# Designing a minibinder against deazaflavin-dependent nitroreductase

The target is a deazaflavin-dependent nitroreductase from Actinomycetota.

Target sequence: MPIPPQSLVADNVAKRGIGKFAFTPVGQWLLRNLSPRVDPPLIRLTHGRVSSIGPWPRFLLLTHTGAKSGIERVTPLLYFTDGDRVILVASNYGGSRHPSWYHNVKANPTVRLYGKGIDGEFRGEELTGADRDRLWTTAKEWLPGYETYDAWSGDRRIPLLGFTAVD

Starting minibinder: MKYTKLEKELLEYMKFFLKEYEKNPEELKKQFAELYGDESEEVGEIALAAFFLMFRLVWSSLRGEKFEPSKTIEEFVEFVKSLQ

Here is the predicted structure of the unmutated complex.
């Protein structure tokens, strides 16, 4: 299933300003405190075009099932693409622990993704070795603020997960 | 007025976009349309207004105040100026 790329657009002041804001303390506050409530309806109503942080970087909705609870959760997440894979970064906003969606995807790797040109079931796998290192470099080129998350996360190596569409 | 650290940071960021808007409104709208995947001035204006509306929502949330939307870019500009 072809995945519409989220590639670099021309560098401009708006893109730089939005990207910088996302990694400020107030941007992080928005992402931690408002995004989980605001972004699911916002992303659905705009068909994945806009999130609470703006039109770029694009967010999608990951629907995942609690490994213990069985409760379905919807998590808005920034993504980028690598060929036919959707790449999600388990940054947990630079926290010292992996986010709960990481553990849930590891326990149940078939999930639903909804975003711009993305609507269906995907199978997630954690990226390792040279593949992970290449995509981490790509992620930092997309959003230099990921370097800040890396510094904030302490000894935790930030996982990257690749998601491929399920037929 | 006394603002918390987060409120001051948001105000600084709102002022940043205010300055970019006042420098060249049409260019900023064009840049926002480009991020949407479009070059239309109408899309750029709507996208920028929506972005500013989200700033307004964050401000109200940080302050614990009723959300009073800025319905136009000009209303947002006036709101930011009133906070100085």
């Amino acid at each position: 299933m072809p995945i519409p790329p989220q590639s670099l657009v021309a560098d401009n002041v708006a893109k730089r300003g939005i990207g910088k804001f996302a990694f400020t303390p107030v941007g992080q506050w928005l992402l931690r405190n408002l995004s989980p409530r605001v972004d699911p309806p916002l992303i659905r109503l705009t068909h994945g075009r806009v999130s609470s942080i703006g039109p770029w970087p694009r967010f999608l909705l990951l629907t995942h099932t609690g490994a213990k609870s069985g409760i379905e959760r919807v998590t808005p997440l920034l993504y980028f693409t690598d060929g036919d894979r959707v790449i999600l970064v388990a940054s947990n906003y630079g926290g010292s622990r992996h986010p709960s969606w990481y553990h849930n995807v590891k326990a149940n790797p078939t999930v639903r993704l909804y975003g711009k040109g993305i609507d269906g079931e995907f199978r997630g796998e954690e990226l390792t070795g040279a593949d992970r290192d290449r995509l981490w470099t790509t992620a930092k080129e997309w959003l230099p603020g990921y370097e800040t998350y890396d510094a904030w996360s302490g000894d935790r190596r930030i996982p990257l997960l690749g998601f491929t569409a399920v037929d | 007025m006394k603002y918390t650290k987060l409120e001051k940071e948001l105000l600084e960021y709102m002022k940043f976009f205010l300055k970019e808007y006042e420098k060249n409104p049409e260019e900023l709208k064009k840049q926002f349309a480009e991020l949407y995947g479009d070059e239309s001035e109408e899309v750029g204006e709507i996208a920028l207004a929506a972005f500013f509306l989200m700033f307004r929502l964050v401000w109200s949330s940080l302050r614990g105040e009723k959300f009073e939307p800025s319905k136009t870019i000009e209303e947002f500009v006036e709101f930011v100026k009133s906070l100085q």

All structures and binding outcomes here are computed by a model, and none has been measured.

## The central contacts and the second helix

What does F51I do to the binder's predicted affinity? It lowers it. Phe51, on the binder's third helix, lies against the target's Ile18 and Ile53, whereas isoleucine reaches only Ile53. The shorter, branched side chain probably cannot span the space between these hydrophobic residues. The starting sequence remains the working design.

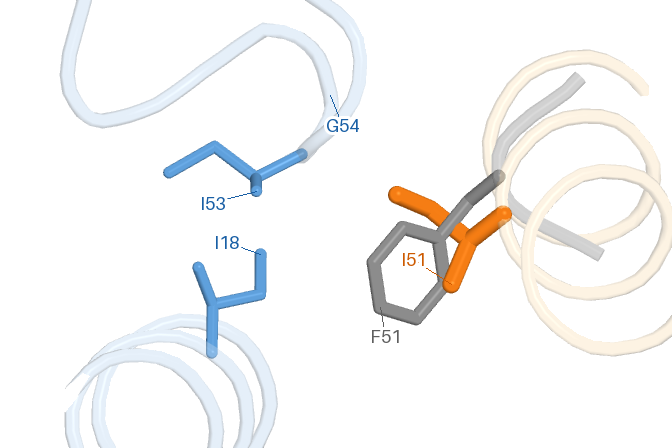
F51I is shown with the target's Ile18, Ile53 and Gly54, with the old side chain gray, the new one orange and target residues blue, as in every close-up. Throughout, dashed lines are the polar contacts of just the one model drawn; the text goes by what most predictions agree on, which may be fewer bonds.

Does the binder hold the target better with Q31V? Yes, the model predicts better binding. Gln31, on the second helix, touches the target's Asn12 and hydrogen bonds to the backbone of Val13 and Ala14. Valine keeps the Asn12 contact but cannot make those bonds. Nearby, the binder's Phe16 gains the target's Gly17, and its Phe17 moves from Gly17 to Ala14. A compact side chain may let this region settle differently, though the contacts give no clear reason for the gain. This variant becomes the working design.

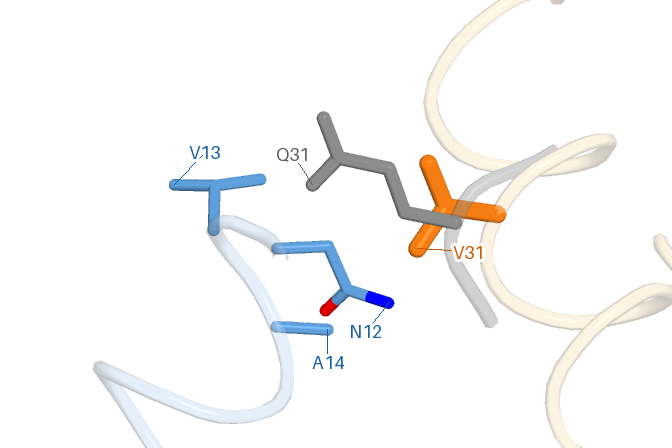
Q31V is shown beside the target's Asn12, Val13 and Ala14.

Is the G37E variant worth synthesizing for tighter binding? No, it is predicted to bind worse. Gly37 sits in a binder loop and has no consistent contact with the target. Glutamate forms a salt bridge with the target's Lys116, but an exposed ion pair often contributes little, and the loop may need backbone angles that glycine adopts most easily. Gly37 stays.

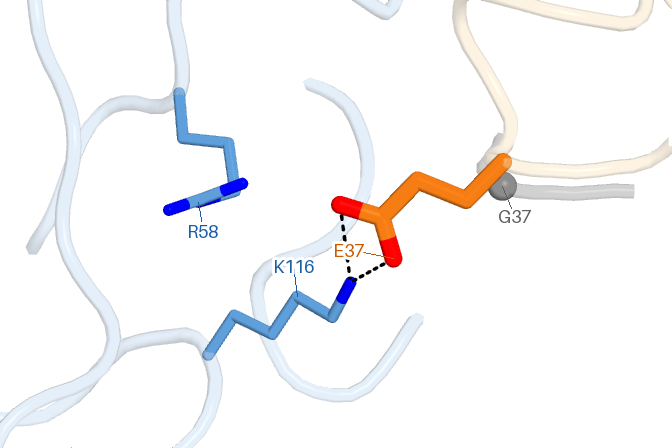
G37E is shown with the target's Arg58 and Lys116.

## The surface around target Val26 and Trp29

How do E9D, F51Q and V58T together affect affinity? The computed affinity falls. On the binder's first helix, Glu9 touches the target's Pro25 and Val26 and hydrogen bonds to the Val26 backbone; the shorter aspartate retains only side contact with Val26. Binder Gln51 trades the ring's contacts with target Ile18 and Gly54 for a hydrogen bond to the Ile53 backbone. Binder Thr58 keeps the target's Trp29 and Leu34 but loses Leu30. Reduced nonpolar contact may be the cost, although no single substitution can be blamed. The working design is unchanged.

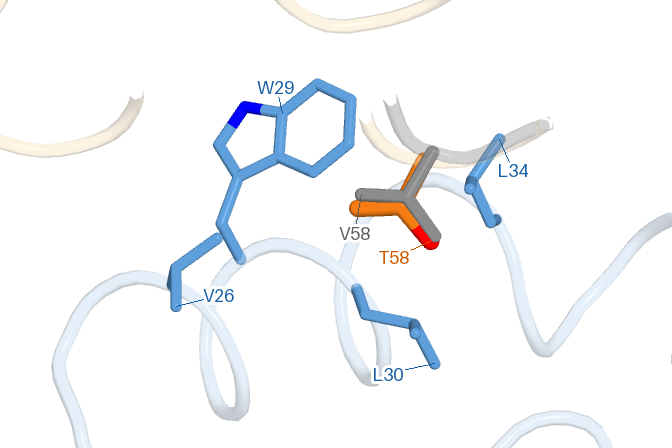
V58T is shown with the target's Val26, Trp29, Leu30 and Leu34.

Does binding improve with E9D, Y13P, F32L and L35G? No, it is predicted to be far worse, and the model cannot place the variant reliably. In the working design, Glu9 meets the target's Pro25 and Val26, Tyr13 meets Phe21, Phe32 meets Ala14 and Pro55, and Leu35 meets Lys15 and Pro55. All of these binder side chains shrink, and both proline and glycine tend to destabilize helices, so the fold itself may suffer. The variant is dropped.

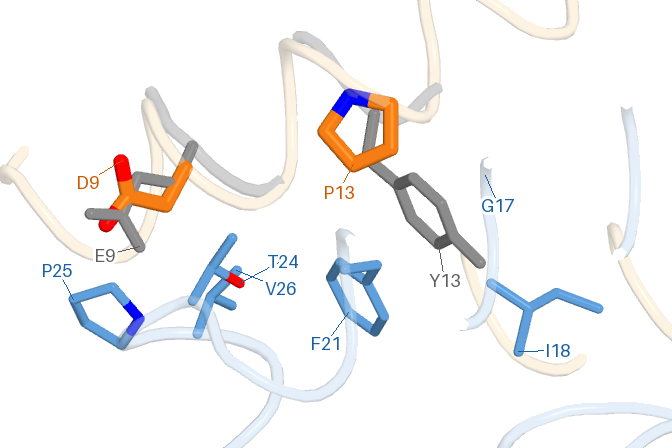
E9D and Y13P are overlaid on the earlier design's pose, with the target's Gly17, Ile18, Phe21, Thr24, Pro25 and Val26.

Would a variant with L6N, E9V, F16W and M54I be worth making? No, its predicted binding is much weaker, with no trustworthy structure for the complex. Before the change, binder Leu6 covers the target's Pro25, Val26 and Trp29, and Glu9 bonds to the Val26 backbone. Polar asparagine is a poor match for that greasy patch, and valine has no side-chain hydrogen bond to offer. The binder's Phe16, against target Val13 and Gly17, also grows, while its Met54, against Ser52, becomes branched. Any of these could contribute, and none is kept.

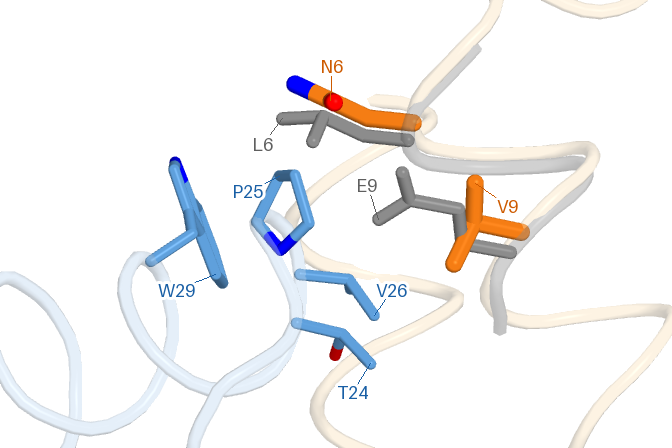
E9V and L6N are overlaid on the earlier design's pose, with the target's Thr24, Pro25, Val26 and Trp29.

What is the effect of K29L, V31N and V58T? Predicted affinity increases. Binder position 29 makes no lasting target contact as either lysine or leucine. Asn31 still touches the target's Asn12, as valine did, and adds a backbone hydrogen bond to it. Thr58 keeps the target's Trp29 but gives up Leu30 and Leu34, while the binder's first helix gains contacts with Lys20, Thr24 and Val26. The new bond may help, but the credit cannot be divided. All three substitutions enter the working design.

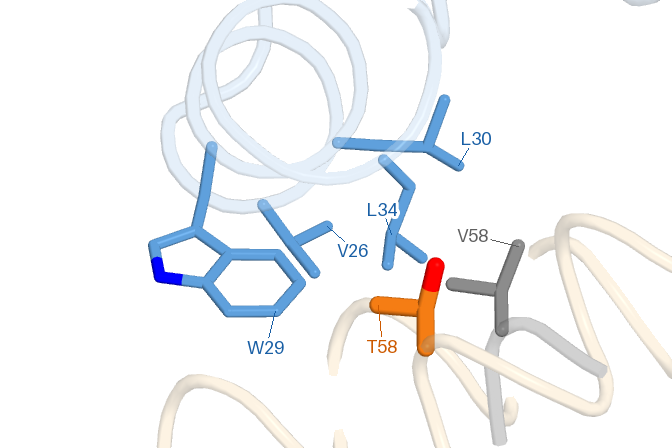
V58T is shown beside the target's Val26, Trp29, Leu30 and Leu34.

## The target helix from Val13 to Phe21

Does L28Q make the binder any tighter? No, predicted binding is about the same. Leu28, on the second helix, only grazes the target's Val13, and glutamine just brushes Val13 and Ala14. A position so marginal to the interface can probably accept either a polar or a nonpolar side chain. The working design keeps Leu28.

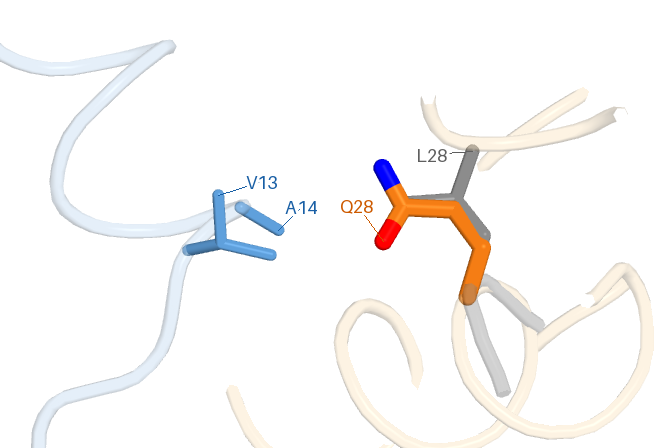
L28Q is shown with the target's Val13 and Ala14.

Is L10W a substitution worth synthesizing? No, the model expects far worse binding. Leu10, on the first helix, sits against the target's Phe21 and Val26. Tryptophan keeps Val26 and reaches Leu30, but leaves Phe21. The binder's Glu9 and Tyr13 also lose the target's Thr24, and Tyr13 loses Lys20. The bulky ring appears to push this part of the helix out of position, so leucine is retained.

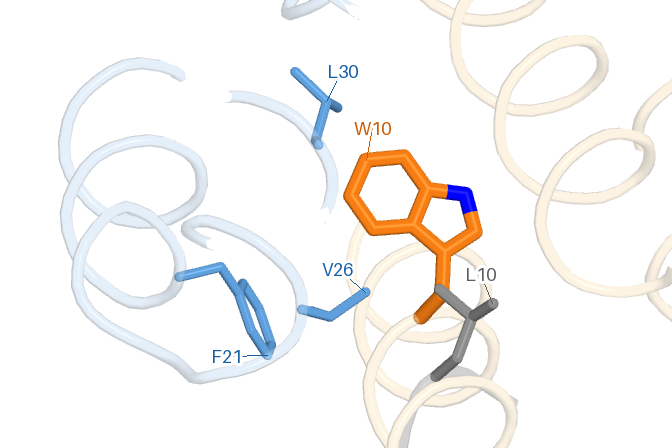
L10W is shown with the target's Phe21, Val26 and Leu30.

## The target loop from Val50 to Pro55

How does affinity respond to A50F, F51Q and S61E, all on the third helix? It decreases in the prediction. Binder Ala50 touches only the target's Leu42, and phenylalanine extends to Val50 and Gly54. Gln51 stays against the target's Ile18 and replaces nonpolar contact with Ile53 by a hydrogen bond to its backbone. Glu61 keeps serine's contact with target Trp29, adds Leu34 and forms a salt bridge with Arg37. Elsewhere, the binder's Glu9, Leu10 and Phe32 lose the target's Thr24, Val26 and Ile18, respectively, which may outweigh the local gains. The variant is set aside.

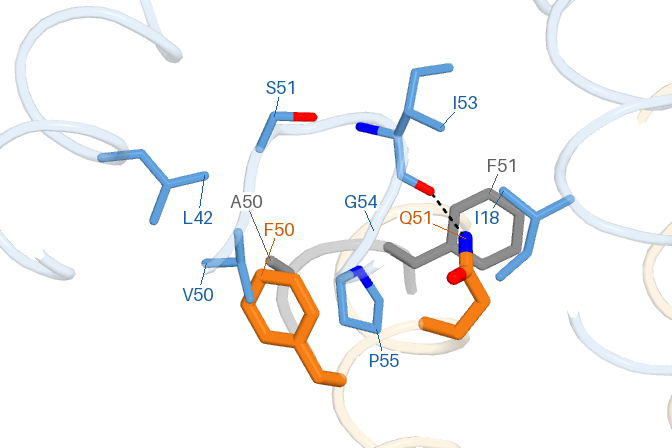
F51Q and A50F are shown with the target's Ile18, Leu42, Val50, Ser51, Ile53, Gly54 and Pro55.

Does the binder do better with E9D, A50F and F51Q? Yes, predicted binding improves. Asp9 still touches the target's Val26, but loses glutamate's backbone bond there and its contact with Thr24. Binder Phe50 now spreads from the target's Leu42 across Val50, Ser51, Gly54 and Pro55. Gln51 touches target Ile18 and Pro55 and again bonds to the Ile53 backbone.

The ring and amide plausibly complement this loop, with one covering its nonpolar surface and the other satisfying an exposed backbone group. However, the same pair fares worse with S61E in place of E9D, so the accompanying substitution matters. All three are carried into the working design.

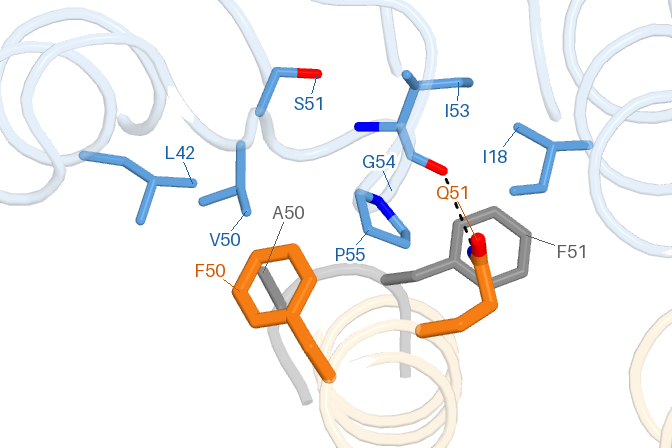
F51Q and A50F are shown against the target's Ile18, Leu42, Val50, Ser51, Ile53, Gly54 and Pro55.

## The edges of the interface

Is it worth making the variant with G37E, L53T and S61E? No, the prediction is weaker binding. Binder Glu37 makes only a glancing contact with the target's Lys116, and position 53 has no regular target contact before or after. Glu61 keeps serine's contacts with target Trp29 and Leu34 and adds the Arg37 salt bridge. Meanwhile, the binder's Ala47, Phe50 and Gln51 all lose the target's Pro55, which suggests that the third helix shifts unfavorably against the loop. Nothing is carried forward.

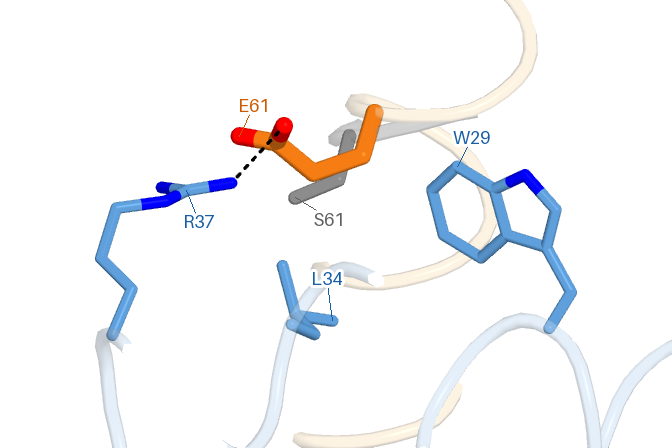
S61E is shown with the target's Trp29, Leu34 and Arg37.

What does G37E alone do to the current working design? Predicted affinity drops sharply, and the model finds no dependable binding position. Because Gly37 has no consistent target contact to lose, the likelier cause lies in the conformation of the binder's loop. That fits the decline in every variant carrying this substitution, although it does not explain why the size varies. Glycine remains.

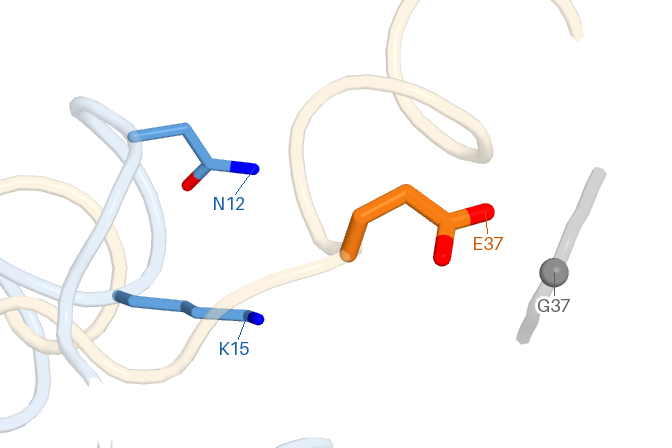
G37E is overlaid on the earlier design's pose, with the target's Asn12 and Lys15.

## The patch from target Phe21 to Arg37

Is binding better with L10Q, E20Q and F55L? No, it is modelled as worse. The binder's Leu10 and Phe55 both rest against the target's Phe21. Gln10 leaves that ring and only skims Val26, while Leu55 has no persistent target contact. Gln20 touches the target's Val13 just as glutamate does. Uncovering Phe21 is a plausible cause, though these substitutions are not tested separately. The working design stands.

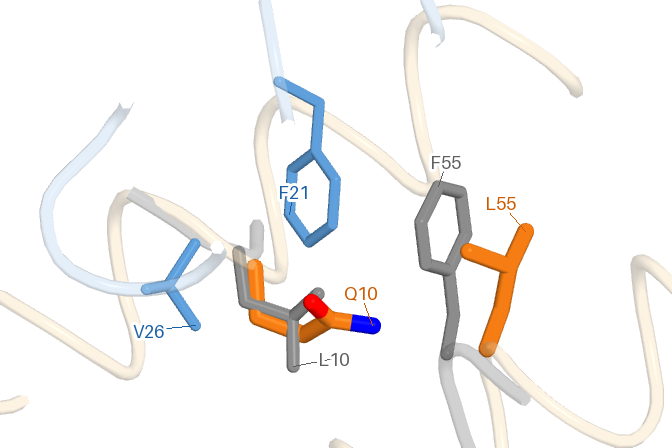
L10Q and F55L are shown with the target's Phe21 and Val26.

Is S61E by itself worth synthesizing? No, predicted binding is far worse. Like serine, glutamate touches the target's Trp29 and Leu34, and it again pairs with Arg37. But the binder's Phe32 and Ala47 lose the target's Pro55, and its Phe50 loses Ser51. The salt bridge evidently does not secure a better fit overall, though these losses only partly account for so large a drop. This variant is not adopted.

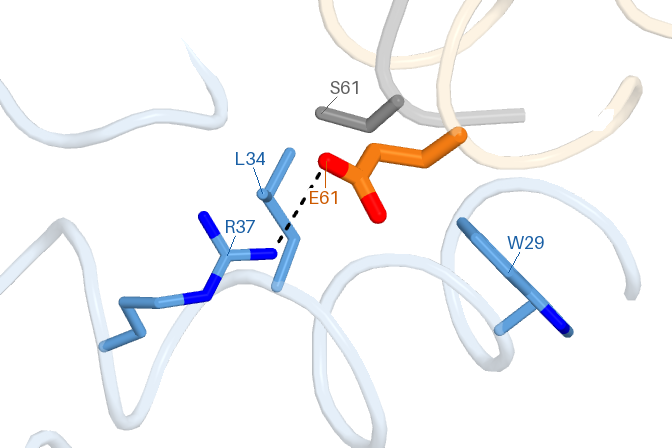
S61E is shown beside the target's Trp29, Leu34 and Arg37.

What effect do Y13T, L18V, A49L and S61E have together? Predicted affinity rises. Binder Tyr13 touches the target's Lys20, Phe21 and Thr24, and the smaller threonine keeps only Phe21. Binder positions 18 and 49 have no sustained target contact before or after. Glu61 keeps target Trp29 and Leu34 and bridges to Arg37, while the binder's Phe17 gains the target's Ile18.

Since S61E alone is strongly unfavorable on the same design, its companions must change the result. They may adjust how the helices sit together, allowing the salt bridge to form without losses at the target loop. All four join the working design.

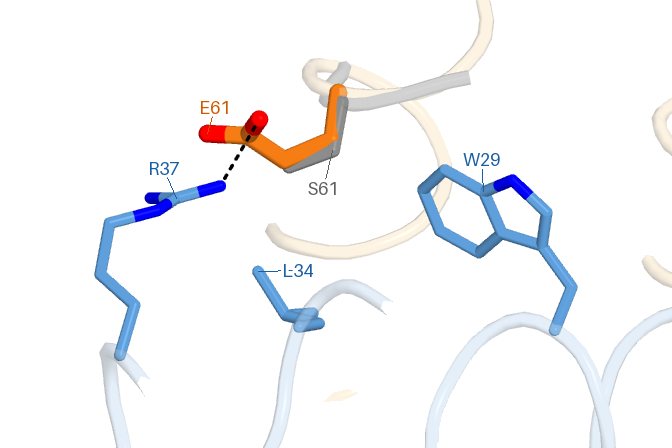
S61E is shown with the target's Trp29, Leu34 and Arg37.

Does L10I improve binding? No, the prediction is worse. Isoleucine touches the target's Phe21 and Val26 just as leucine does, so the local contacts do not explain the result. Farther away, the binder's Asn31 and Glu34 lose their hydrogen bonds to target Asn12, and its Phe32 loses Pro55, although Asn31 gains a bond to the Val13 backbone. Branching next to the backbone may subtly alter how the helix sits. Leu10 stays.

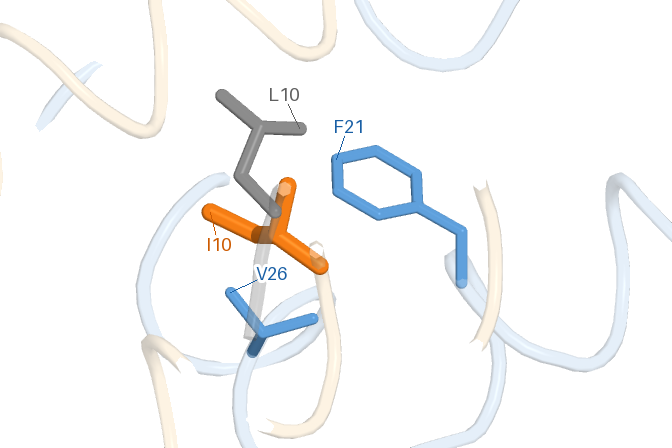
L10I is shown with the target's Phe21 and Val26.

## What this target wants from a binder

The best design carries E9D, Y13T, L18V, K29L, Q31N, A49L, A50F, F51Q, V58T and S61E relative to the start. It is predicted to bind far better than the starting design, and its interface is modelled with confidence.

Final sequence: MKYTKLEKDLLETMKFFVKEYEKNPEELLKNFAELYGDESEEVGEIALLFQFLMFRLTWSELRGEKFEPSKTIEEFVEFVKSLQ

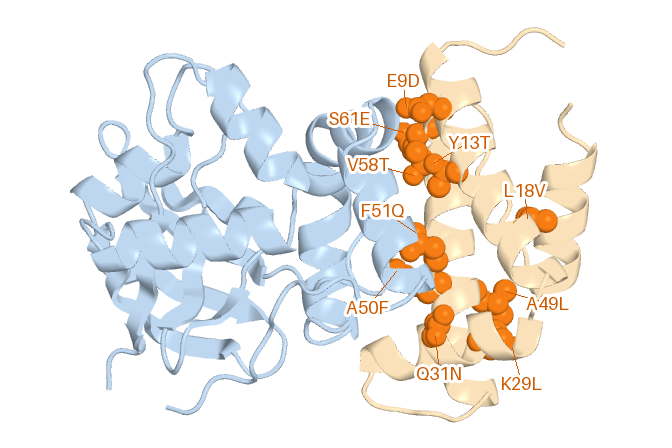
The final complex is shown with the target pale blue, the binder pale orange and side chains that differ from the start as orange spheres.

The predictions favor nonpolar cover for the target's Phe21, Val26 and Trp29, supplied by the binder's Leu6, Leu10, Phe55 and Leu62. The evidence is clearest at position 10, where leucine does better than both bulkier tryptophan and branched isoleucine. Threonine is accommodated at binder positions 13 and 58, and aspartate at position 9 bonds to the target's Val26 backbone in the final model.

At the target loop from Val50 to Pro55, the favored design has an aromatic ring at binder position 50 and a hydrogen-bonding amide at 51, with Phe32, Leu35 and Tyr36 also gathered around target Pro55. Near the target's Asn12, it has a compact polar residue, Asn31, supported by Glu34, while the binder's Phe16 and Phe17 cover the adjoining target helix. Most of these choices arrive in groups or are never varied alone, so their individual value is uncertain.

The predictions argue against replacing the binder's loop Gly37 with glutamate, uncovering the target's Phe21, and probably putting proline or glycine into the contacting helices. They also caution against adding charge just to make a salt bridge: binder Glu61 pairs with target Arg37 every time it appears, yet is favored only in the company of Y13T, L18V and A49L.